# Redesigning a minibinder against a Suillus Smr domain-containing protein

Target, an Smr domain-containing protein from Suillus (possibly a single domain of it): MEEHFKQSQEAFARDERALAKQLSLKGQEHKANMVRLDKVASTKIFQENNQGLMPDTVDLHGLFVPEAKIYFGNAVRGARDCGELSLHVIVGRGNHSENNIARIKPAIQEYGRSLGLDVGVDPFNNGCLVVSLDPS

Starting minibinder, 64 residues: DDEEEEELERAFQEAKREVRELQEAGDEIGILHRIREFKAENRMDDEGTAELYSLFASYLEANQ

The site lay along a target helix, where nonpolar Met34, Leu37, Ala41 and Ile45 ran beside charged Asp38, Lys44 and Glu48. It extended to the loop residues Gly62 and Phe64 and to nearby Glu67. The binder's second helix supplied most of the contacts, while its third covered the Met34 end. All structures and outcomes here were computed, and none was measured in an assay.

## Step 1: T49R

The predicted consequence of T49R was a loss of binding. In the binder's third helix, Thr49 had rested against target Met34. Arginine instead formed a salt bridge with target Asp38, and the pose shifted. That aspartate already engaged binder Arg36, Lys39 and Tyr53, so another partner may have disturbed the arrangement.

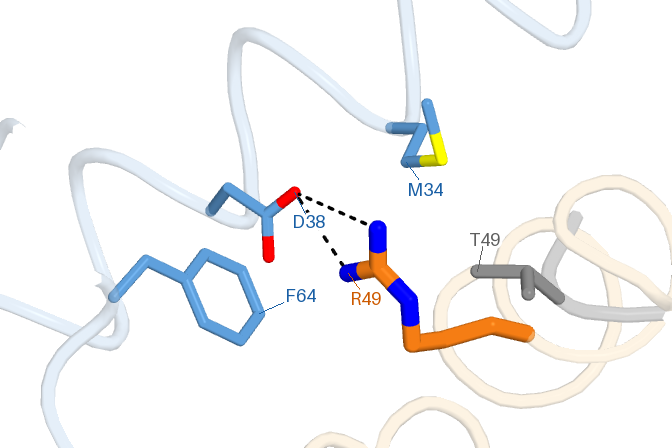
T49R is shown with the old side chain in gray, the new in orange, and target Met34, Asp38 and Phe64 in blue. The close-ups each come from a single predicted structure, whose polar contacts are dashed; the discussion ignores those that don't recur across predictions.

## Step 2: I29Y + R36I + K39M + Y53F

Applied to the starting design, I29Y + R36I + K39M + Y53F yielded a far looser predicted binder. No reliable pose emerged. The mutations enlarged a side chain facing target Lys44 and Glu48 and removed the groups through which binder Arg36, Lys39 and Tyr53 bonded to target Asp38. Losing that network was a plausible cause, although no single mutation could be blamed.

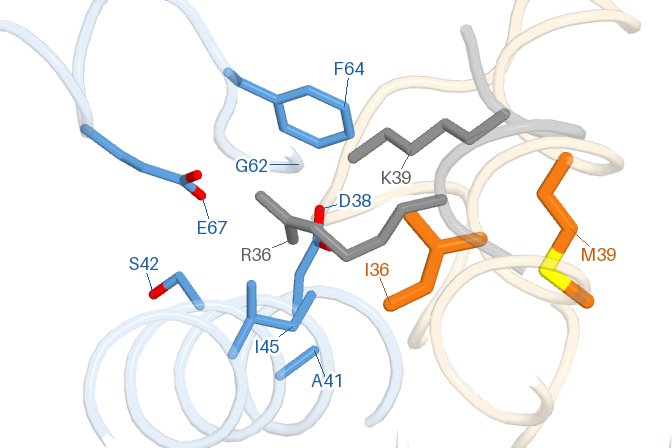
R36I and K39M are overlaid on the earlier pose, near target Asp38, Phe64 and Glu67.

## Step 3: R36K

R36K was predicted to reduce binding sharply. From the second helix, binder Arg36 had bridged target Asp38 and Glu67, hydrogen-bonded to the backbone of Asp38 and Gly62, and lain against Ser42 and Phe64. The lysine variant could not be placed with confidence. Since the charge was conserved, the site probably required arginine's flat guanidinium group, which donates hydrogen bonds in several directions.

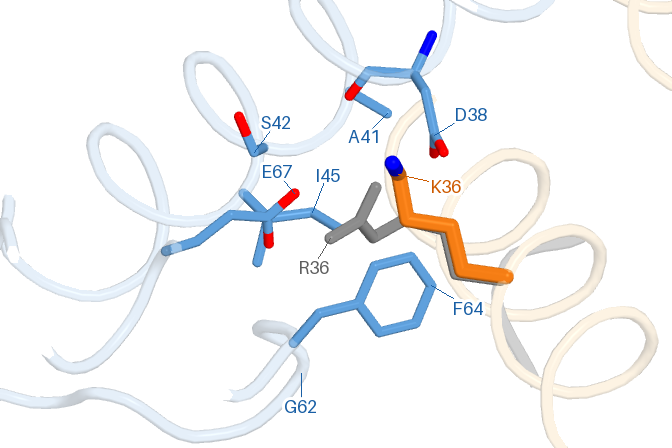
R36K is superimposed on the earlier pose, among target Asp38, Gly62, Phe64 and Glu67.

## Step 4: H33T

With H33T, computed affinity worsened. His33, in the binder's second helix, had leaned on target Ile45. The short, branched threonine may have fallen short of that surface or suited the helix less well, but its pose was too uncertain to tell.

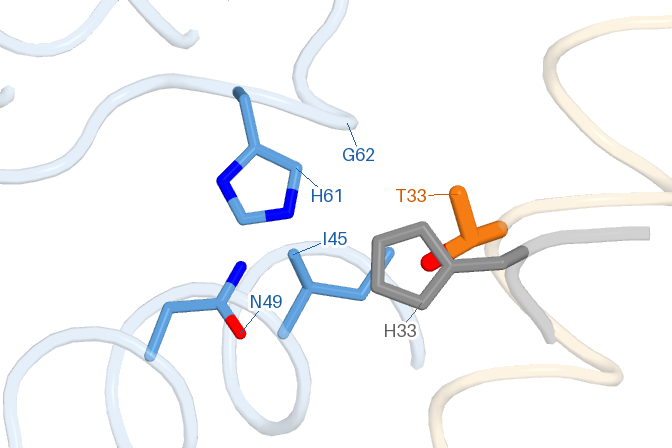
H33T appears with target Ile45, Asn49, His61 and Gly62.

## Step 5: I29W

The mutation I29W brought a decline in modelled binding. Binder Ile29 had contacted target Lys44 and Glu48, whereas tryptophan kept only Lys44. Binder Glu28 and Leu32 also lost their hold on that lysine, and binder Arg36 lost its hydrogen bond to the target Asp38 backbone. The bulky ring apparently unsettled its neighbours along the second helix.

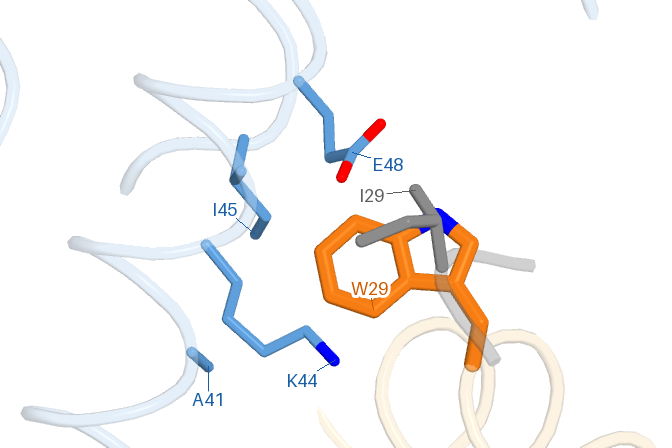
I29W is drawn beside target Ala41, Lys44, Ile45 and Glu48.

## Step 6: Y53M

With Y53M, the design was expected to bind less well. Tyr53 of the binder's third helix had covered target Met34, Leu37 and Asp38 and hydrogen-bonded to the aspartate. Methionine gave no dependable pose, perhaps because it offered neither the ring nor the hydroxyl suited to this mixed patch.

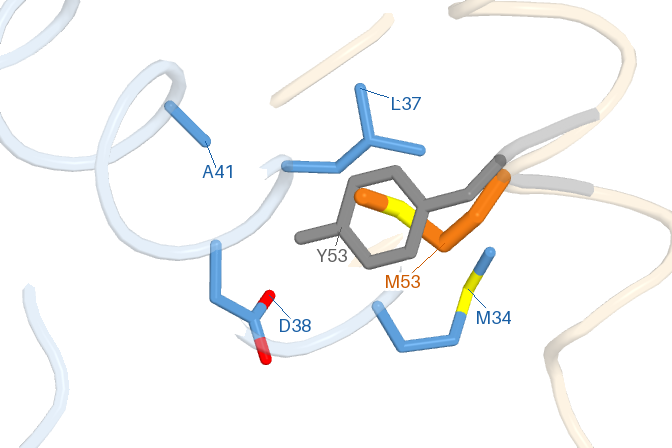
Y53M is shown with target Met34, Leu37, Asp38 and Ala41.

## Step 7: H33R

For H33R, the predicted consequence was a gain in binding. Arginine preserved the contact with target Ile45 and added a hydrogen bond to target Asn49, while binder Arg36 also settled against Ile45. A long side chain could apparently cross the nonpolar surface and still reach a polar partner. This variant became the current lead.

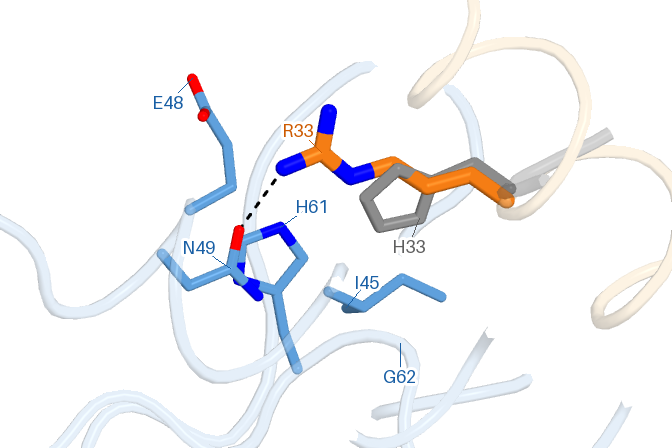
H33R appears among target Ile45, Glu48, Asn49 and His61.

## Step 8: L32H

Applied to the new lead, L32H gave a much looser binder in the prediction. Leu32, in the binder's second helix, had fitted against target Ala41 and Lys44. The variant had no trustworthy pose, and a polar ring was probably a poor match for the surface around the alanine.

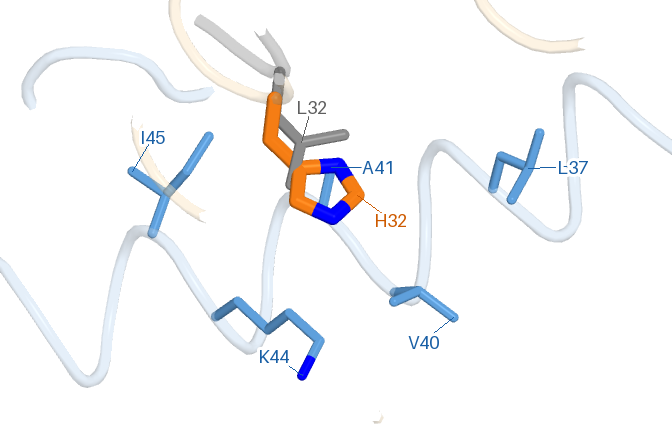
L32H is drawn with target Val40, Ala41, Lys44 and Ile45.

## Step 9: K39R + D46L + S54N + F56N

K39R + D46L + S54N + F56N was predicted to reduce binding greatly. Binder Lys39 had paired with target Asp38 and touched Phe64, and binder Phe56 had met target Leu37. Binder Asp46 and Ser54 had only grazed the target. With the mutations combined and the pose unresolved, the loss could not be assigned to any one of them.

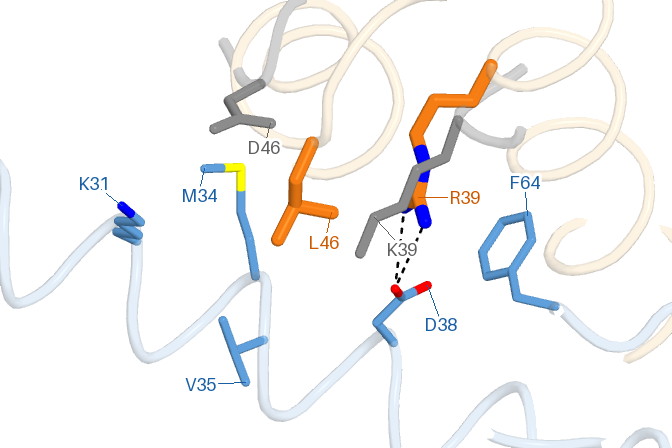
K39R and D46L are shown near target Lys31, Met34, Asp38 and Phe64.

## Step 10: F56Q

Computed affinity worsened greatly with F56Q. Phe56 had given the binder's third helix a nonpolar contact with target Leu37, and the glutamine variant could not be positioned reliably. The result suggested that this position needed hydrophobic character.

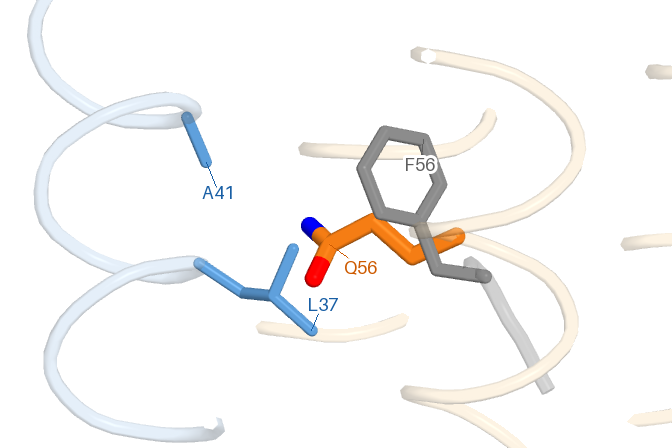
F56Q appears beside target Leu37 and Ala41.

## Step 11: R36Y

The mutation R36Y led to a steep decline in modelled binding. No convincing pose remained. Neutral tyrosine could not reproduce the salt bridges to target Asp38 and Glu67. Together with the lysine result, this implied that both the charge and the shape of arginine mattered.

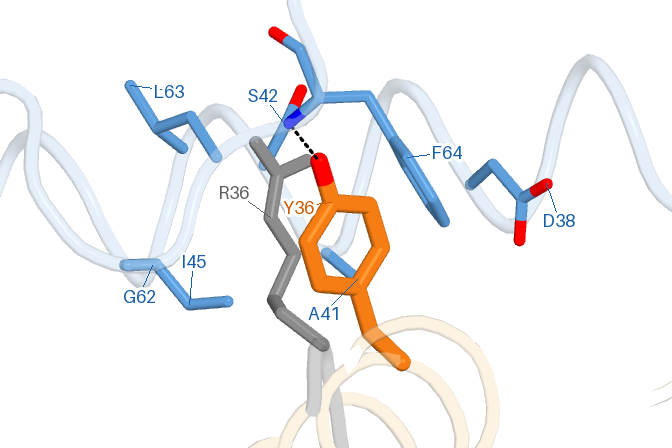
R36Y is drawn among target Asp38, Ser42, Gly62 and Phe64.

## Step 12: R33K

With R33K, the current lead was expected to bind more weakly. Lysine retained both the contact with target Ile45 and the hydrogen bond to Asn49, but binder Arg36 no longer touched Ile45. So small a difference explained the loss only in part.

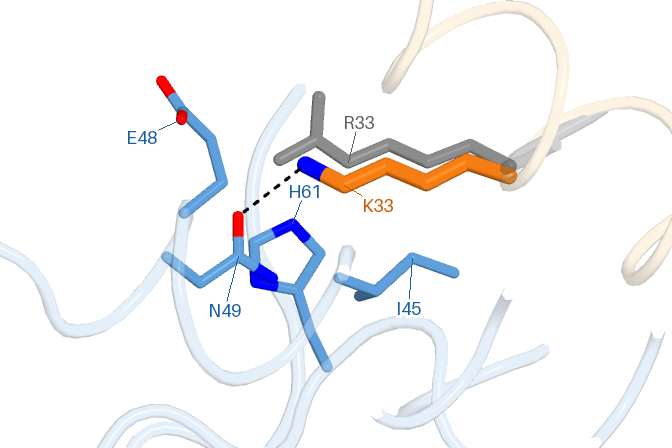
R33K is shown with target Ile45, Glu48, Asn49 and His61.

## Step 13: A57E

The predicted effect of A57E on complex formation was a gain. Ala57, in the binder's third helix, had made no lasting contact. Glutamate reached target Leu37 and formed a salt bridge with the target's own Arg36, which probably helped by widening the interface. A57E joined H33R in the current lead.

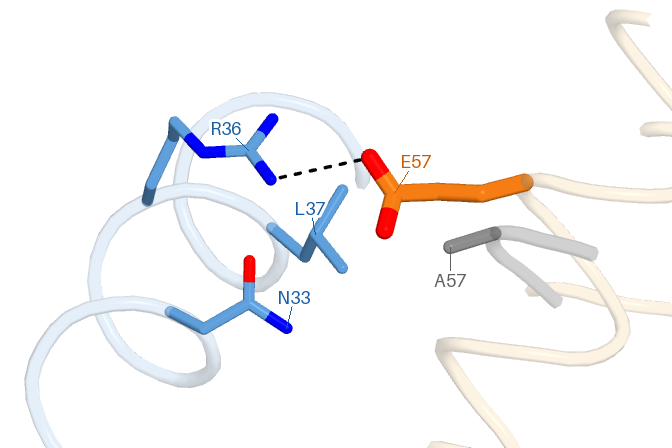
A57E appears with target Asn33, Arg36 and Leu37.

## Step 14: F56Q

Applied to this updated lead, F56Q again yielded a far looser predicted binder. Here Phe56 had no steady target contact, and glutamine merely brushed target Leu37, Asp38 and Ala41. Binder Arg33 lost target Ile45, while binder Ala40, Glu41 and Leu60 met target Arg103, Asn99 and Lys44, respectively. These scattered changes suggested that a nonpolar residue at position 56 helped to hold the binder's helices in place.

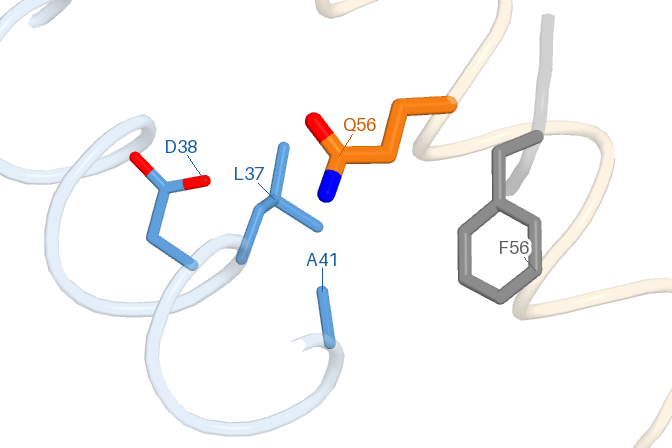
F56Q is drawn near target Leu37, Asp38 and Ala41.

## Step 15: T49M

T49M was predicted to do little to binding. Methionine touched target Met34 more lightly than threonine had, and binder Arg36 lost its hydrogen bond to the target Asp38 backbone. Neither contact seemed decisive here, and the current lead kept Thr49.

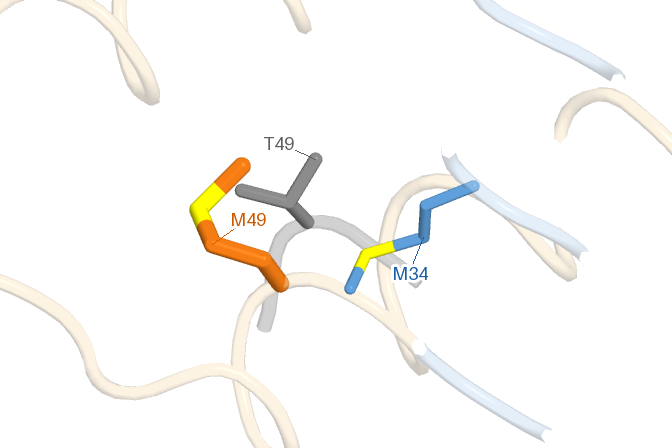
T49M is shown beside target Met34.

## Step 16: I31M + S54A + F56M + L60E

With I31M + S54A + F56M + L60E, computed affinity improved. None of the replaced residues had been in steady contact with the target. Binder Met56 now lay against target Leu37 and binder Glu60 paired with target Arg36, while Met31 and Ala54 still had no regular partner.

Binder Glu57 gave up its bridge to target Arg36 and met target Asn33, and binder Arg33 gained a salt bridge to target Glu48. Binder Leu32 and Thr49 lost contact with target Lys44 and Met34, respectively. The new packing and charge pairs may have outweighed these losses, but no mutation could be credited alone. All four entered the current lead.

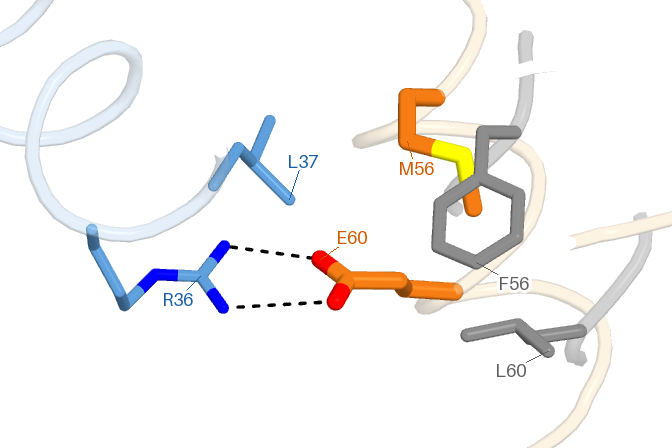
F56M and L60E appear with target Arg36 and Leu37.

## Step 17: Q13E

The mutation Q13E left modelled binding about the same. Neither side chain engaged the target from this position in the binder's first helix, so the added charge had no partner there. It was not retained.

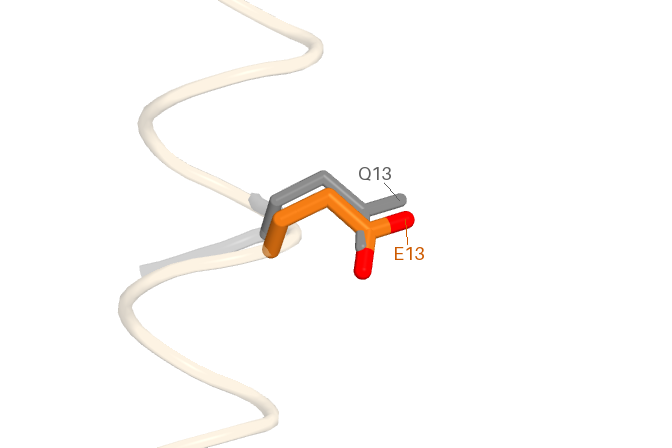
Q13E is shown with no target residue close enough to draw.

## Step 18: L32K

With L32K, the design was expected to bind less well. Lysine still touched target Ala41 but placed a positive charge near target Lys44. Binder Arg33 lost its bonds to target Glu48 and Asn49, and binder Met56 left target Leu37. New contacts with target Ile45 and Gly62 did not compensate. As with histidine, polarity seemed unsuited to this position, and charge repulsion probably contributed.

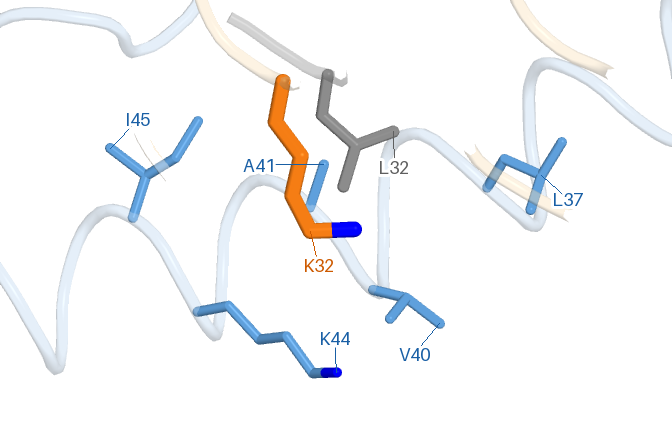
L32K is drawn among target Leu37, Ala41, Lys44 and Ile45.

## Step 19: L8M

L8M made no appreciable difference to predicted complex formation. It exchanged one nonpolar residue for another in the binder's first helix, and neither had a steady target contact. Leu8 was kept.

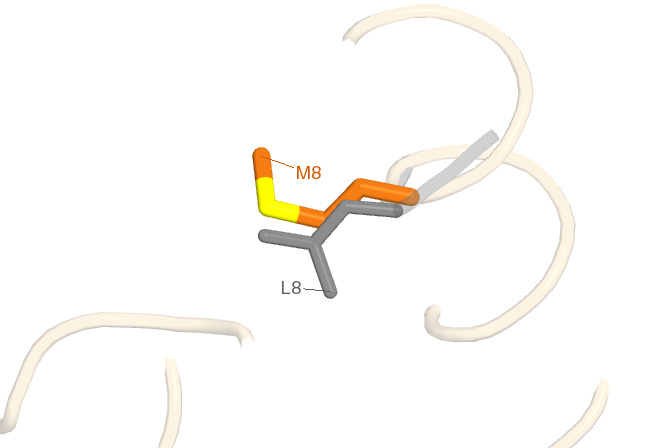
L8M appears without any target residue near enough to include.

## The final design

The best design carried I31M + H33R + S54A + F56M + A57E + L60E. It was predicted to bind far better than the starting design, and its interface was modelled with confidence.

Final sequence: DDEEEEELERAFQEAKREVRELQEAGDEIGMLRRIREFKAENRMDDEGTAELYALMESYEEANQ

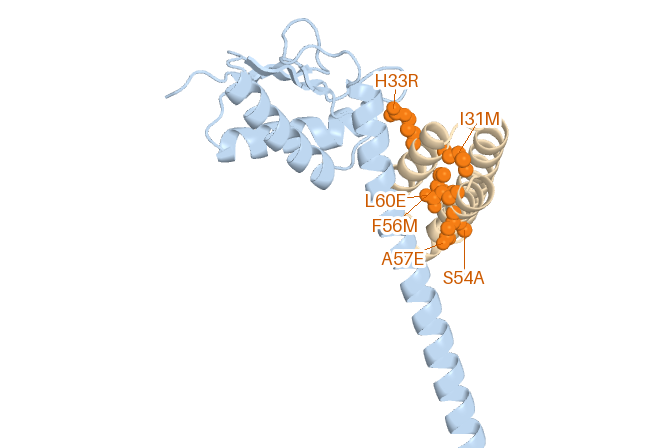
The whole final complex is shown with the target in pale blue, the binder in pale orange and the mutated side chains as orange spheres.

## What this target wanted from a binder

The predictions favored a polar network centred on target Asp38. Binder position 36 needed arginine, which bridged target Asp38 and Glu67, and position 53 preferred tyrosine, which combined packing with a hydrogen bond. Binder Lys39 completed the network, although it was never changed alone.

Around that centre, they favored moderately sized nonpolar side chains: binder Ile29 against target Lys44 and Glu48, binder Leu32 over target Ala41, and methionine or phenylalanine at position 56, near target Leu37. At the edges, they favored long side chains of complementary charge. Binder Arg33 reached target Glu48 and Asn49, binder Glu28 paired with target Lys44, and binder Glu57 and Glu60 met target Asn33 and Arg36.

The changes to avoid, by these predictions, were polar residues at binder positions 32 and 56, a bulky ring at 29, threonine at 33, arginine at 49, and lysine in place of arginine at 33 or 36. The mutations tried in the first helix, away from the interface, offered no predicted benefit.